A nanobody against a DUF4468 protein, one replacement at a time

The starting design is a nanobody (VHH) that sits across loops and strands of a DUF4468 domain-containing protein from Chryseobacterium koreense, reaching a helix at one side. All structures and changes in binding described here come from computation, and none has been measured. Residues are numbered sequentially along each chain, not by an antibody scheme.

Target sequence: MMPLKPFMILIMTILTFQSCRKNNDKIELAFEKEFSDSIKKNNAELFKYNYDELTPQKSYFVNSKLRFLKVHLGPELGSIDAKIYFDEKTKSIKKNVLRIIEVEDWKTEKLVDTIFVIYPNEKITHAYVNNKLATNKFNKRVYNWNKEFINNLKTDTEEKYNSR

Starting design: QVQLVESGGGLVQAGGSLRLSCAASGFTTKSYTWRWYRQAPGKEREWVAAIDYLLPFEYYADSVKGRFTISRDNAKNTVYLQMNSLKPEDTAVYYCNVREKQRDGTYEEYWGQGTQVTVSA

The predicted pose of the binder on its target:
């Protein structure tokens, strides 16, 4: 009659430990919904091609102009997920929600999950950790890397779309 | 077939600097990790630094932090190791290493032949 309680306590302890893992899964879902809603609102046309030779990226065009871009890139350790909003008039990057899962310590291969929300025109970078805003401090290194990476993606995507 | 060619090794006095290069060819994907290893005489090969093709961050062994800088030029398929404030204990053969994710999801690992770095007192 009593053996079930020790087993259930062990299960609950394991589940409680797993539920305490640090990640951004909850706030990522909110950012994904925001992005999906923006695509629907604009009736954007989907265009796919394979940038990384492994995973097609998804780009979204409105009146033949690039408005949204979603990319997932999976290096050996970690991942990069970006949701890019382009300005309708200037076609510049308006906002990028960038999730980077990366190795914190190469020897232990411990992973860290950070979401950067980047507003290039305002030179703002917000960083989220554990589903909460961790810092408003401008991160010049991430901002510069993101700007270069996304500009290259934009150019390549527009060329592929125009030659379809 | 991926090939790696290191260059830039040599003899330098303690406190000096060297820049190693590793040029690669034959990648079929954009999903790979650059690594530098070194092996001193009589010691096991040890990891020195790493940088992914995609990630914006560099990683270093504790023994070289603040003195060595890894960087990449993706347009040239080249990785660099800038070594400053060199010490005699940095004397080793330095190896370039790459792990590339293949289209079937497996990884292939490639090694250069190594370049000798000698730091005299």

The binder's CDR2 lies over the target's P75, I80, I100 and E102 and extends to the helical residues R141 and W145. CDR1 and CDR3 meet the target's loop from Y51 to L54, and both also reach E76. The target's W106 rests against the binder's R35, W47, A50 and Y59. Each round makes a replacement in the parent, meaning the best design so far, and is compared with it.

Round 1 tries Q102R in the binder's CDR3, where the glutamine only grazes the target's L54. Predicted binding is stronger, and the variant becomes the parent. The arginine has no lasting contact with the target, but the binder's T33 now packs against the target's E76, and its R99 gains a salt bridge to the target's E109. The benefit may be indirect, through loop positioning or added positive charge facing an acidic surface.

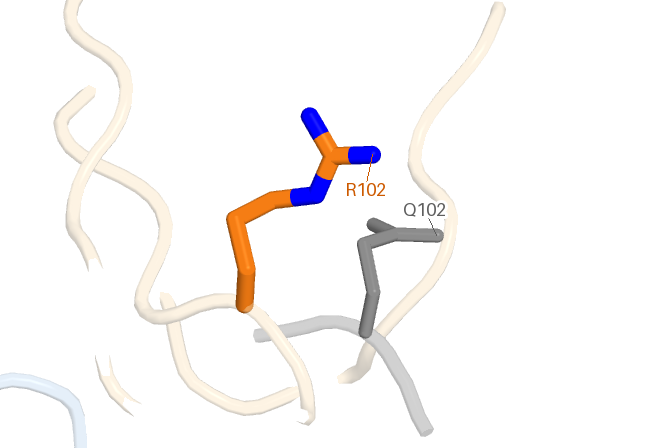
Q102R, with no target residue near enough to draw; close-ups show the old side chain in gray, the new one in orange and target residues in blue. Throughout, dashed lines are the polar contacts of just the one model drawn; the description keeps to bonds found in a majority of the models.

Round 2 moves to CDR2 with Y59R. The tyrosine hydrogen-bonds to the target's E102 and lies against its W106. The predicted effect is negative, so tyrosine stays. Arginine bonds to the backbone of the target's V103 but keeps neither old contact, and the binder's S31 and T33 lose their hydrogen bonds to the target's G74 and E76. A flexible charged chain is probably a poor substitute for a ring beside tryptophan.

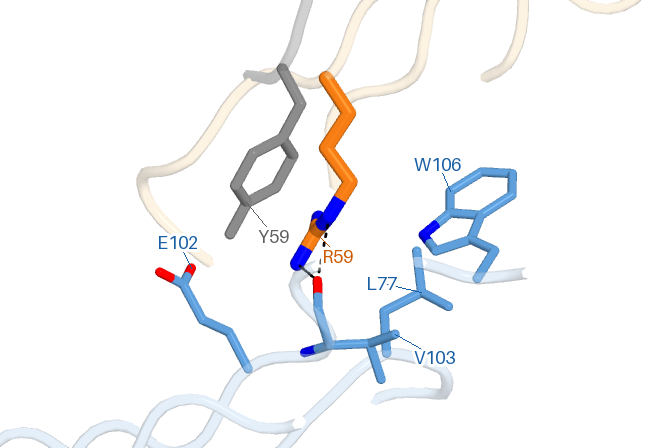
Y59R with the target's L77, E102, V103 and W106.

In round 3, R99L replaces a CDR3 arginine that packs against the target's E76 and forms salt bridges with its E76 and E109. Predicted binding is much weaker, and the parent stands. The variant has no reliable modelled pose, so its contacts cannot be read. Leucine cannot pair with a carboxylate, which suggests that the lost positive charge matters.

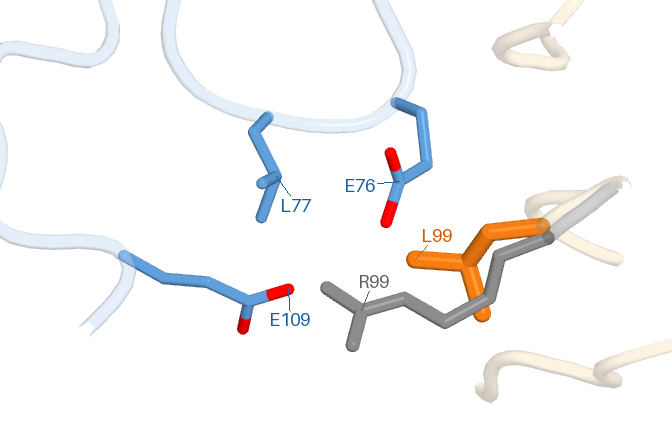
R99L laid onto the parent's pose, with the target's E76, L77 and E109.

Round 4 tests T33L in CDR1. The threonine hydrogen-bonds to the target's E76 and nestles against both that residue and W106. The predicted effect is strongly negative, and threonine is retained. Again the complex cannot be modelled with confidence. Leucine lacks the hydroxyl and takes more room, and either difference could disturb this spot.

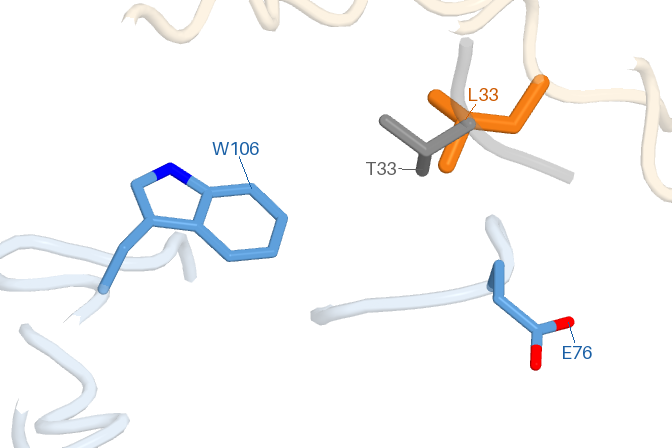
T33L with the target's E76 and W106.

Round 5 brings F57R to CDR2, where phenylalanine rests on the target's I100, E102 and R141. Binding is predicted to be stronger, and R57 is carried forward. The arginine packs along the target's E102 and E104 and bonds to the backbone of E104, while its own backbone bonds to E102. The binder's T33 and L55 gain contact with the target's L77, and its L54 with the target's F149, although S31 and Y59 give up hydrogen bonds. A long, positive hydrogen-bond donor seems to suit this acidic stretch better than a phenyl ring.

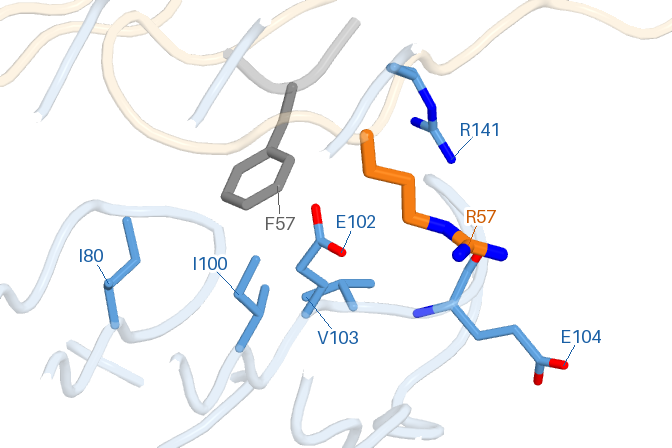
F57R with the target's I80, I100, E102, V103, E104 and R141.

In round 6 the replacement is L55Y. This CDR2 leucine sits among the target's P75, L77, G78, I80 and E102. Predicted binding weakens sharply, so leucine remains. Tyrosine keeps I80 but otherwise lies against the target's I100, W145 and R141, hydrogen-bonding to the last. CDR1 picks up contacts, while the binder's P56 loses the target's I100 and E102. The ring is probably too large for the leucine's place and displaces its neighbour, a cost that new hydrogen bonds do not repay.

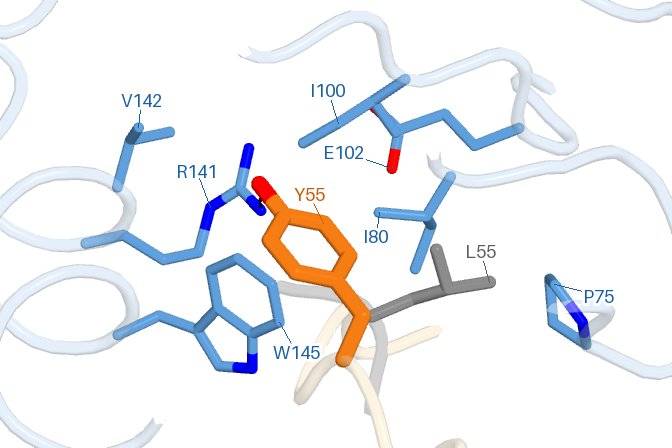
L55Y with the target's P75, I80, I100, E102, R141 and W145.

Round 7 makes Y53N, at a CDR2 position with no persistent target contact. The predicted effect is positive, and this variant takes over as parent. Asparagine makes no lasting contact either, so the contacts do not explain the gain. An effect on the shape of the loop is one possibility.

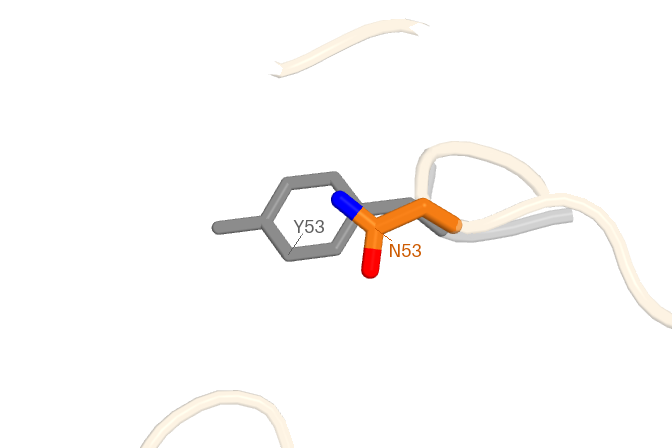
Y53N, with no target residue within drawing range.

Round 8 tries P56V, replacing the CDR2 proline that lies against the target's I100, E102 and W145. Weaker binding is predicted, and proline is kept. Valine holds no steady contact, and the neighbouring L55 comes away from the target's P75 and L77, though the binder's S31 and T33 find some new contacts. Proline restricts the backbone, so it likely holds the loop in a fitting shape as well as providing a nonpolar surface.

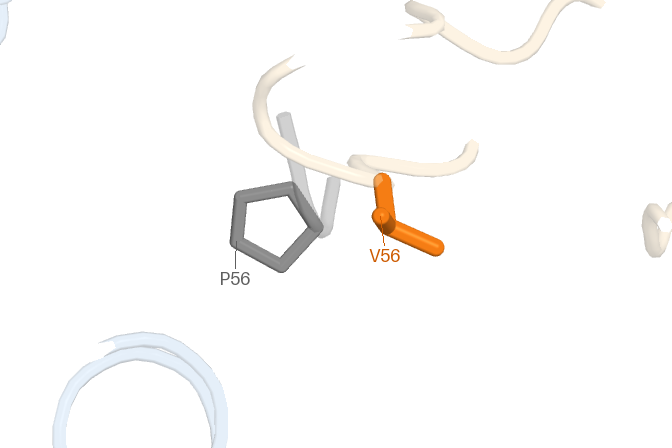
P56V with the parent laid onto the variant's pose and no target residue near enough to draw.

Round 9 turns to CDR3 with Y107I, where the tyrosine packs against the target's E76. The predicted effect is negative, leaving the parent in place. Isoleucine hardly reaches E76. In CDR2, the binder's R57 trades its backbone bond with the target's E102 for a salt bridge, and L55 loses the target's G78. The shorter, branched side chain probably cannot cover the glutamate as the ring does.

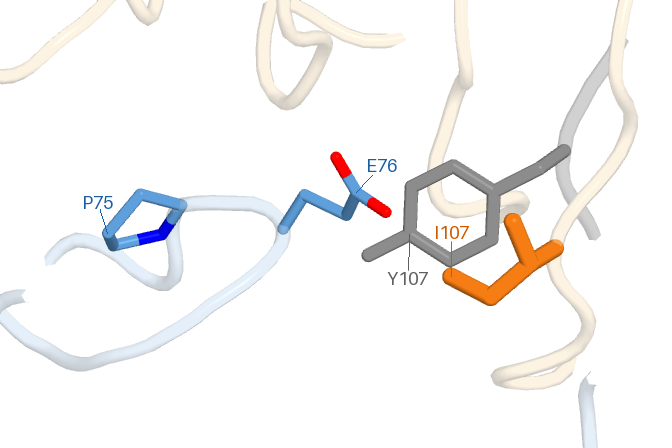
Y107I with the target's P75 and E76.

In round 10, D52R changes a CDR2 aspartate that touches the target's P75. Predicted binding is far weaker, and the replacement is dropped. No dependable pose emerges. Arginine is both much longer and opposite in charge, and it may not fit where the aspartate sits. An acidic target surface does not welcome positive charge at every position.

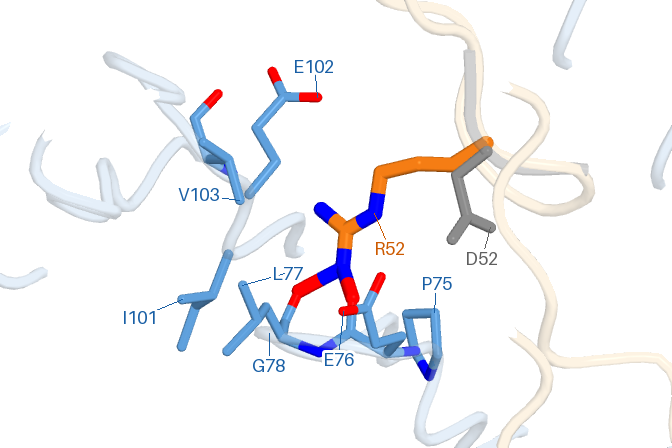
D52R with target residues including P75, E76, L77 and E102.

Round 11 returns to the binder's position 99 with R99D. In the current parent, the arginine packs against the target's E76 and forms a salt bridge with it. The predicted effect is large and negative, so arginine stays. Aspartate puts a negative charge close to E76, presumably turning attraction into repulsion. Since neutral leucine also fares badly, the likely requirement is a positive partner for that glutamate.

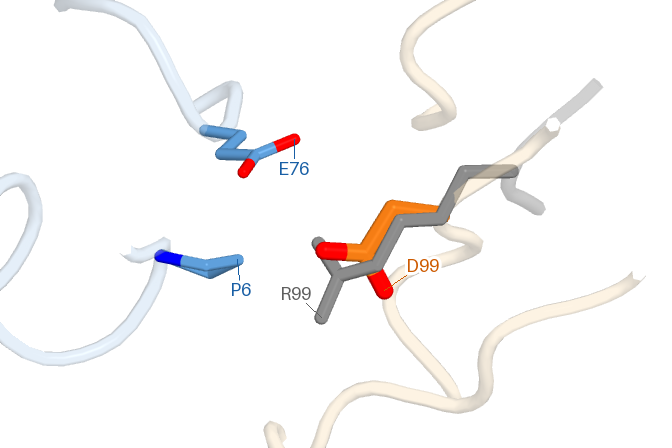
R99D with the target's P6 and E76.

Round 12 tests L54G in CDR2. The leucine touches the target's P75, and its backbone hydrogen-bonds to the target's W145. Predicted binding weakens, and the parent is unchanged. Glycine merely brushes the target's I80 and W145, while the binder's T29 and R103 gain contacts with the target's E53. Removing the side chain takes away nonpolar surface and may loosen the backbone that makes the hydrogen bond.

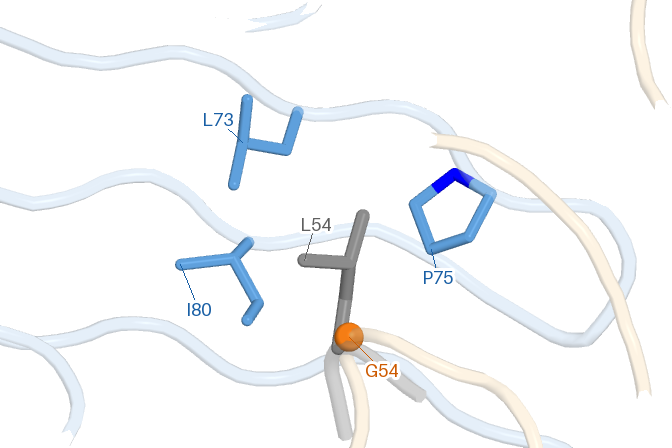
L54G with the target's L73, P75 and I80.

Round 13 makes D52G, removing the binder side chain that rests on the target's P75. The predicted effect is strongly negative, and aspartate is retained. Glycine has no stable target contact. With both a larger and a smaller residue faring so poorly, aspartate may provide a close fit or support the CDR2 conformation. Its modest contact with P75 does not fully explain losses this large.

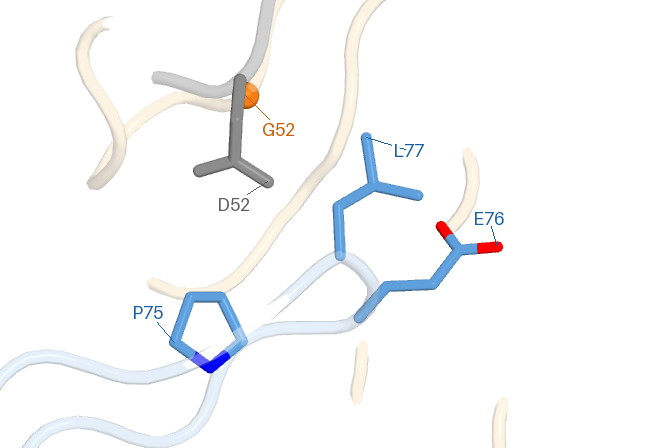
D52G with the target's P75, E76 and L77.

In round 14, R57F restores the original phenylalanine, now with N53 present. The arginine it replaces packs against and hydrogen-bonds with the target's E102 and E104. Predicted binding is weaker, so R57 remains. The ring settles on the target's I100 and E102, without the arginine's hydrogen bonds. The binder's Y59 regains its bond to E102 and its D62 pairs with the target's K107, but L55 and Y59 each lose packing. This agrees with round 5 and supports the inference that arginine better matches the acidic stretch.

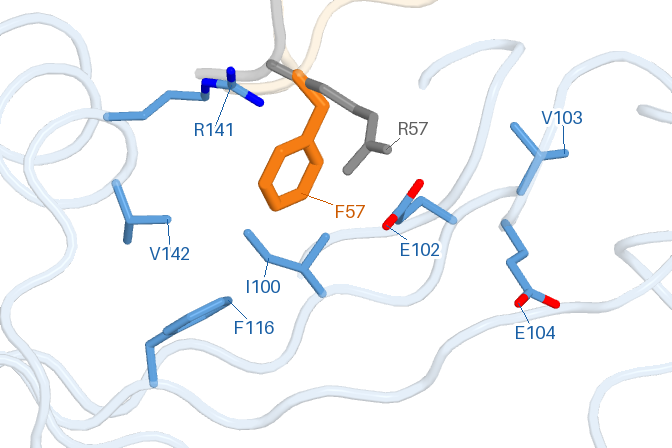
R57F with target residues including I100, E102, V103, E104 and R141.

Round 15 tries T33S. Here the binder's threonine hydrogen-bonds to the target's E76 and touches its L77. The predicted effect is negative, and serine is not adopted. The hydrogen bond survives, but the L77 contact goes, both here and at the binder's Y59. The binder's R57 also loses packing on the target's E104 while gaining a salt bridge to E102. Taken with T33L, this suggests that the site wants a small residue carrying both a hydroxyl and a methyl group.

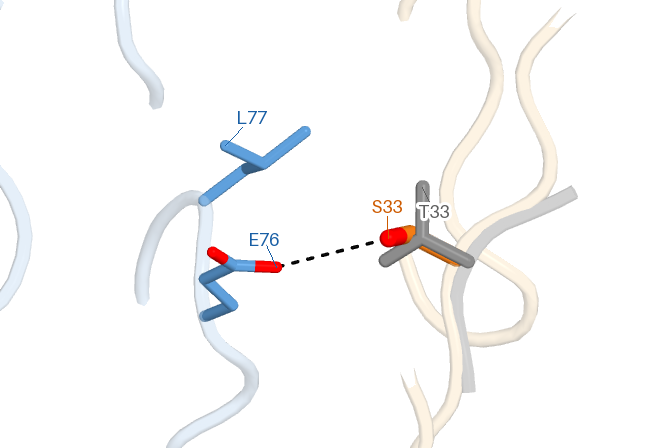
T33S with the target's E76 and L77.

Round 16 shortens a CDR2 side chain with E58D, where glutamate forms a salt bridge with the target's R141. Predicted binding is essentially unchanged, and the parent is kept. Aspartate makes the same bridge, although the binder's L55 loses touch with the target's E102. The pairing appears to tolerate either length of acid.

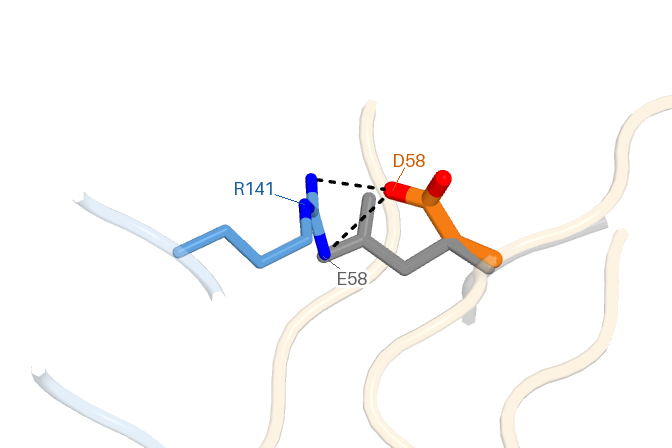
E58D with the target's R141.

In round 17, K30R replaces a CDR1 lysine that lies against the target's Y51. The predicted effect is neutral, so lysine stays. Arginine keeps Y51 and adds a backbone hydrogen bond to the target's D52 and a salt bridge to its D156, while the binder's D62 pairs with the target's K107. These additions bring no clear gain, perhaps because polar groups at the edge of an interface are already well served by water.

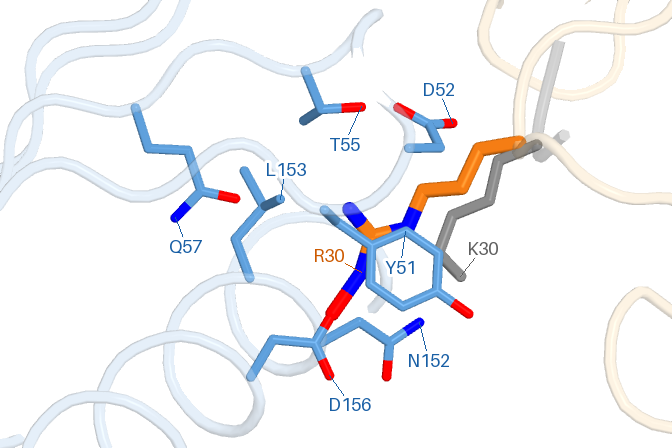
K30R with target residues including Y51, D52 and D156.

The best design overall is the parent from round 7, carrying Y53N/F57R/Q102R. Its predicted binding is much stronger than that of the starting design, and its interface is modelled with moderate confidence.

Final design: QVQLVESGGGLVQAGGSLRLSCAASGFTTKSYTWRWYRQAPGKEREWVAAIDNLLPREYYADSVKGRFTISRDNAKNTVYLQMNSLKPEDTAVYYCNVREKRRDGTYEEYWGQGTQVTVSA

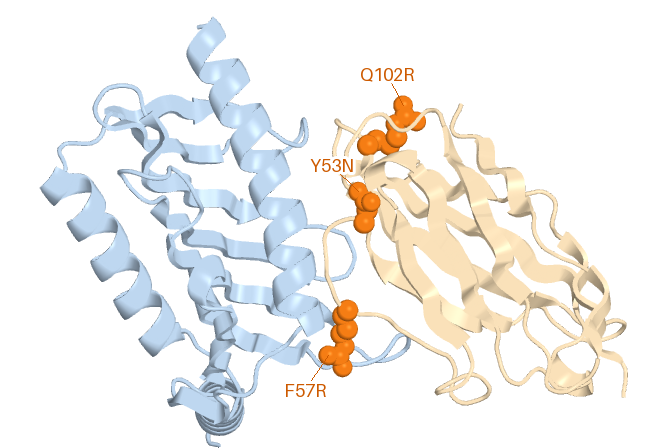
The final complex, with the target in pale blue, the binder in pale orange and the side chains changed by Y53N/F57R/Q102R as orange spheres.

For this target, the predictions favor a binder that surrounds E76 with complementary groups: a positive side chain at binder position 99, threonine's hydroxyl and methyl at 33, and an aromatic ring at 107. The binder's R35 also pairs with that glutamate, though it is untested. Across the target's P75, L77, I80, I100 and W145, they favor a closely fitted CDR2 with aspartate at 52, leucines at 54 and 55, and proline at 56. Arginine at 57 suits the target's E102 and E104, tyrosine at 59 suits its W106, and either acid at 58 serves its R141. Lysine and arginine do about equally well at binder position 30, while N53 and R102 are favored without lasting target contacts of their own.

The predictions argue against removing or reversing the charge at binder position 99, adding bulk at 33, 52 or 55, trimming the side chains at 33, 52 or 54, and giving up the rings at 56, 59 or 107. They favor added positive charge only in particular places, and a new salt bridge or hydrogen bond is not enough by itself to strengthen predicted binding.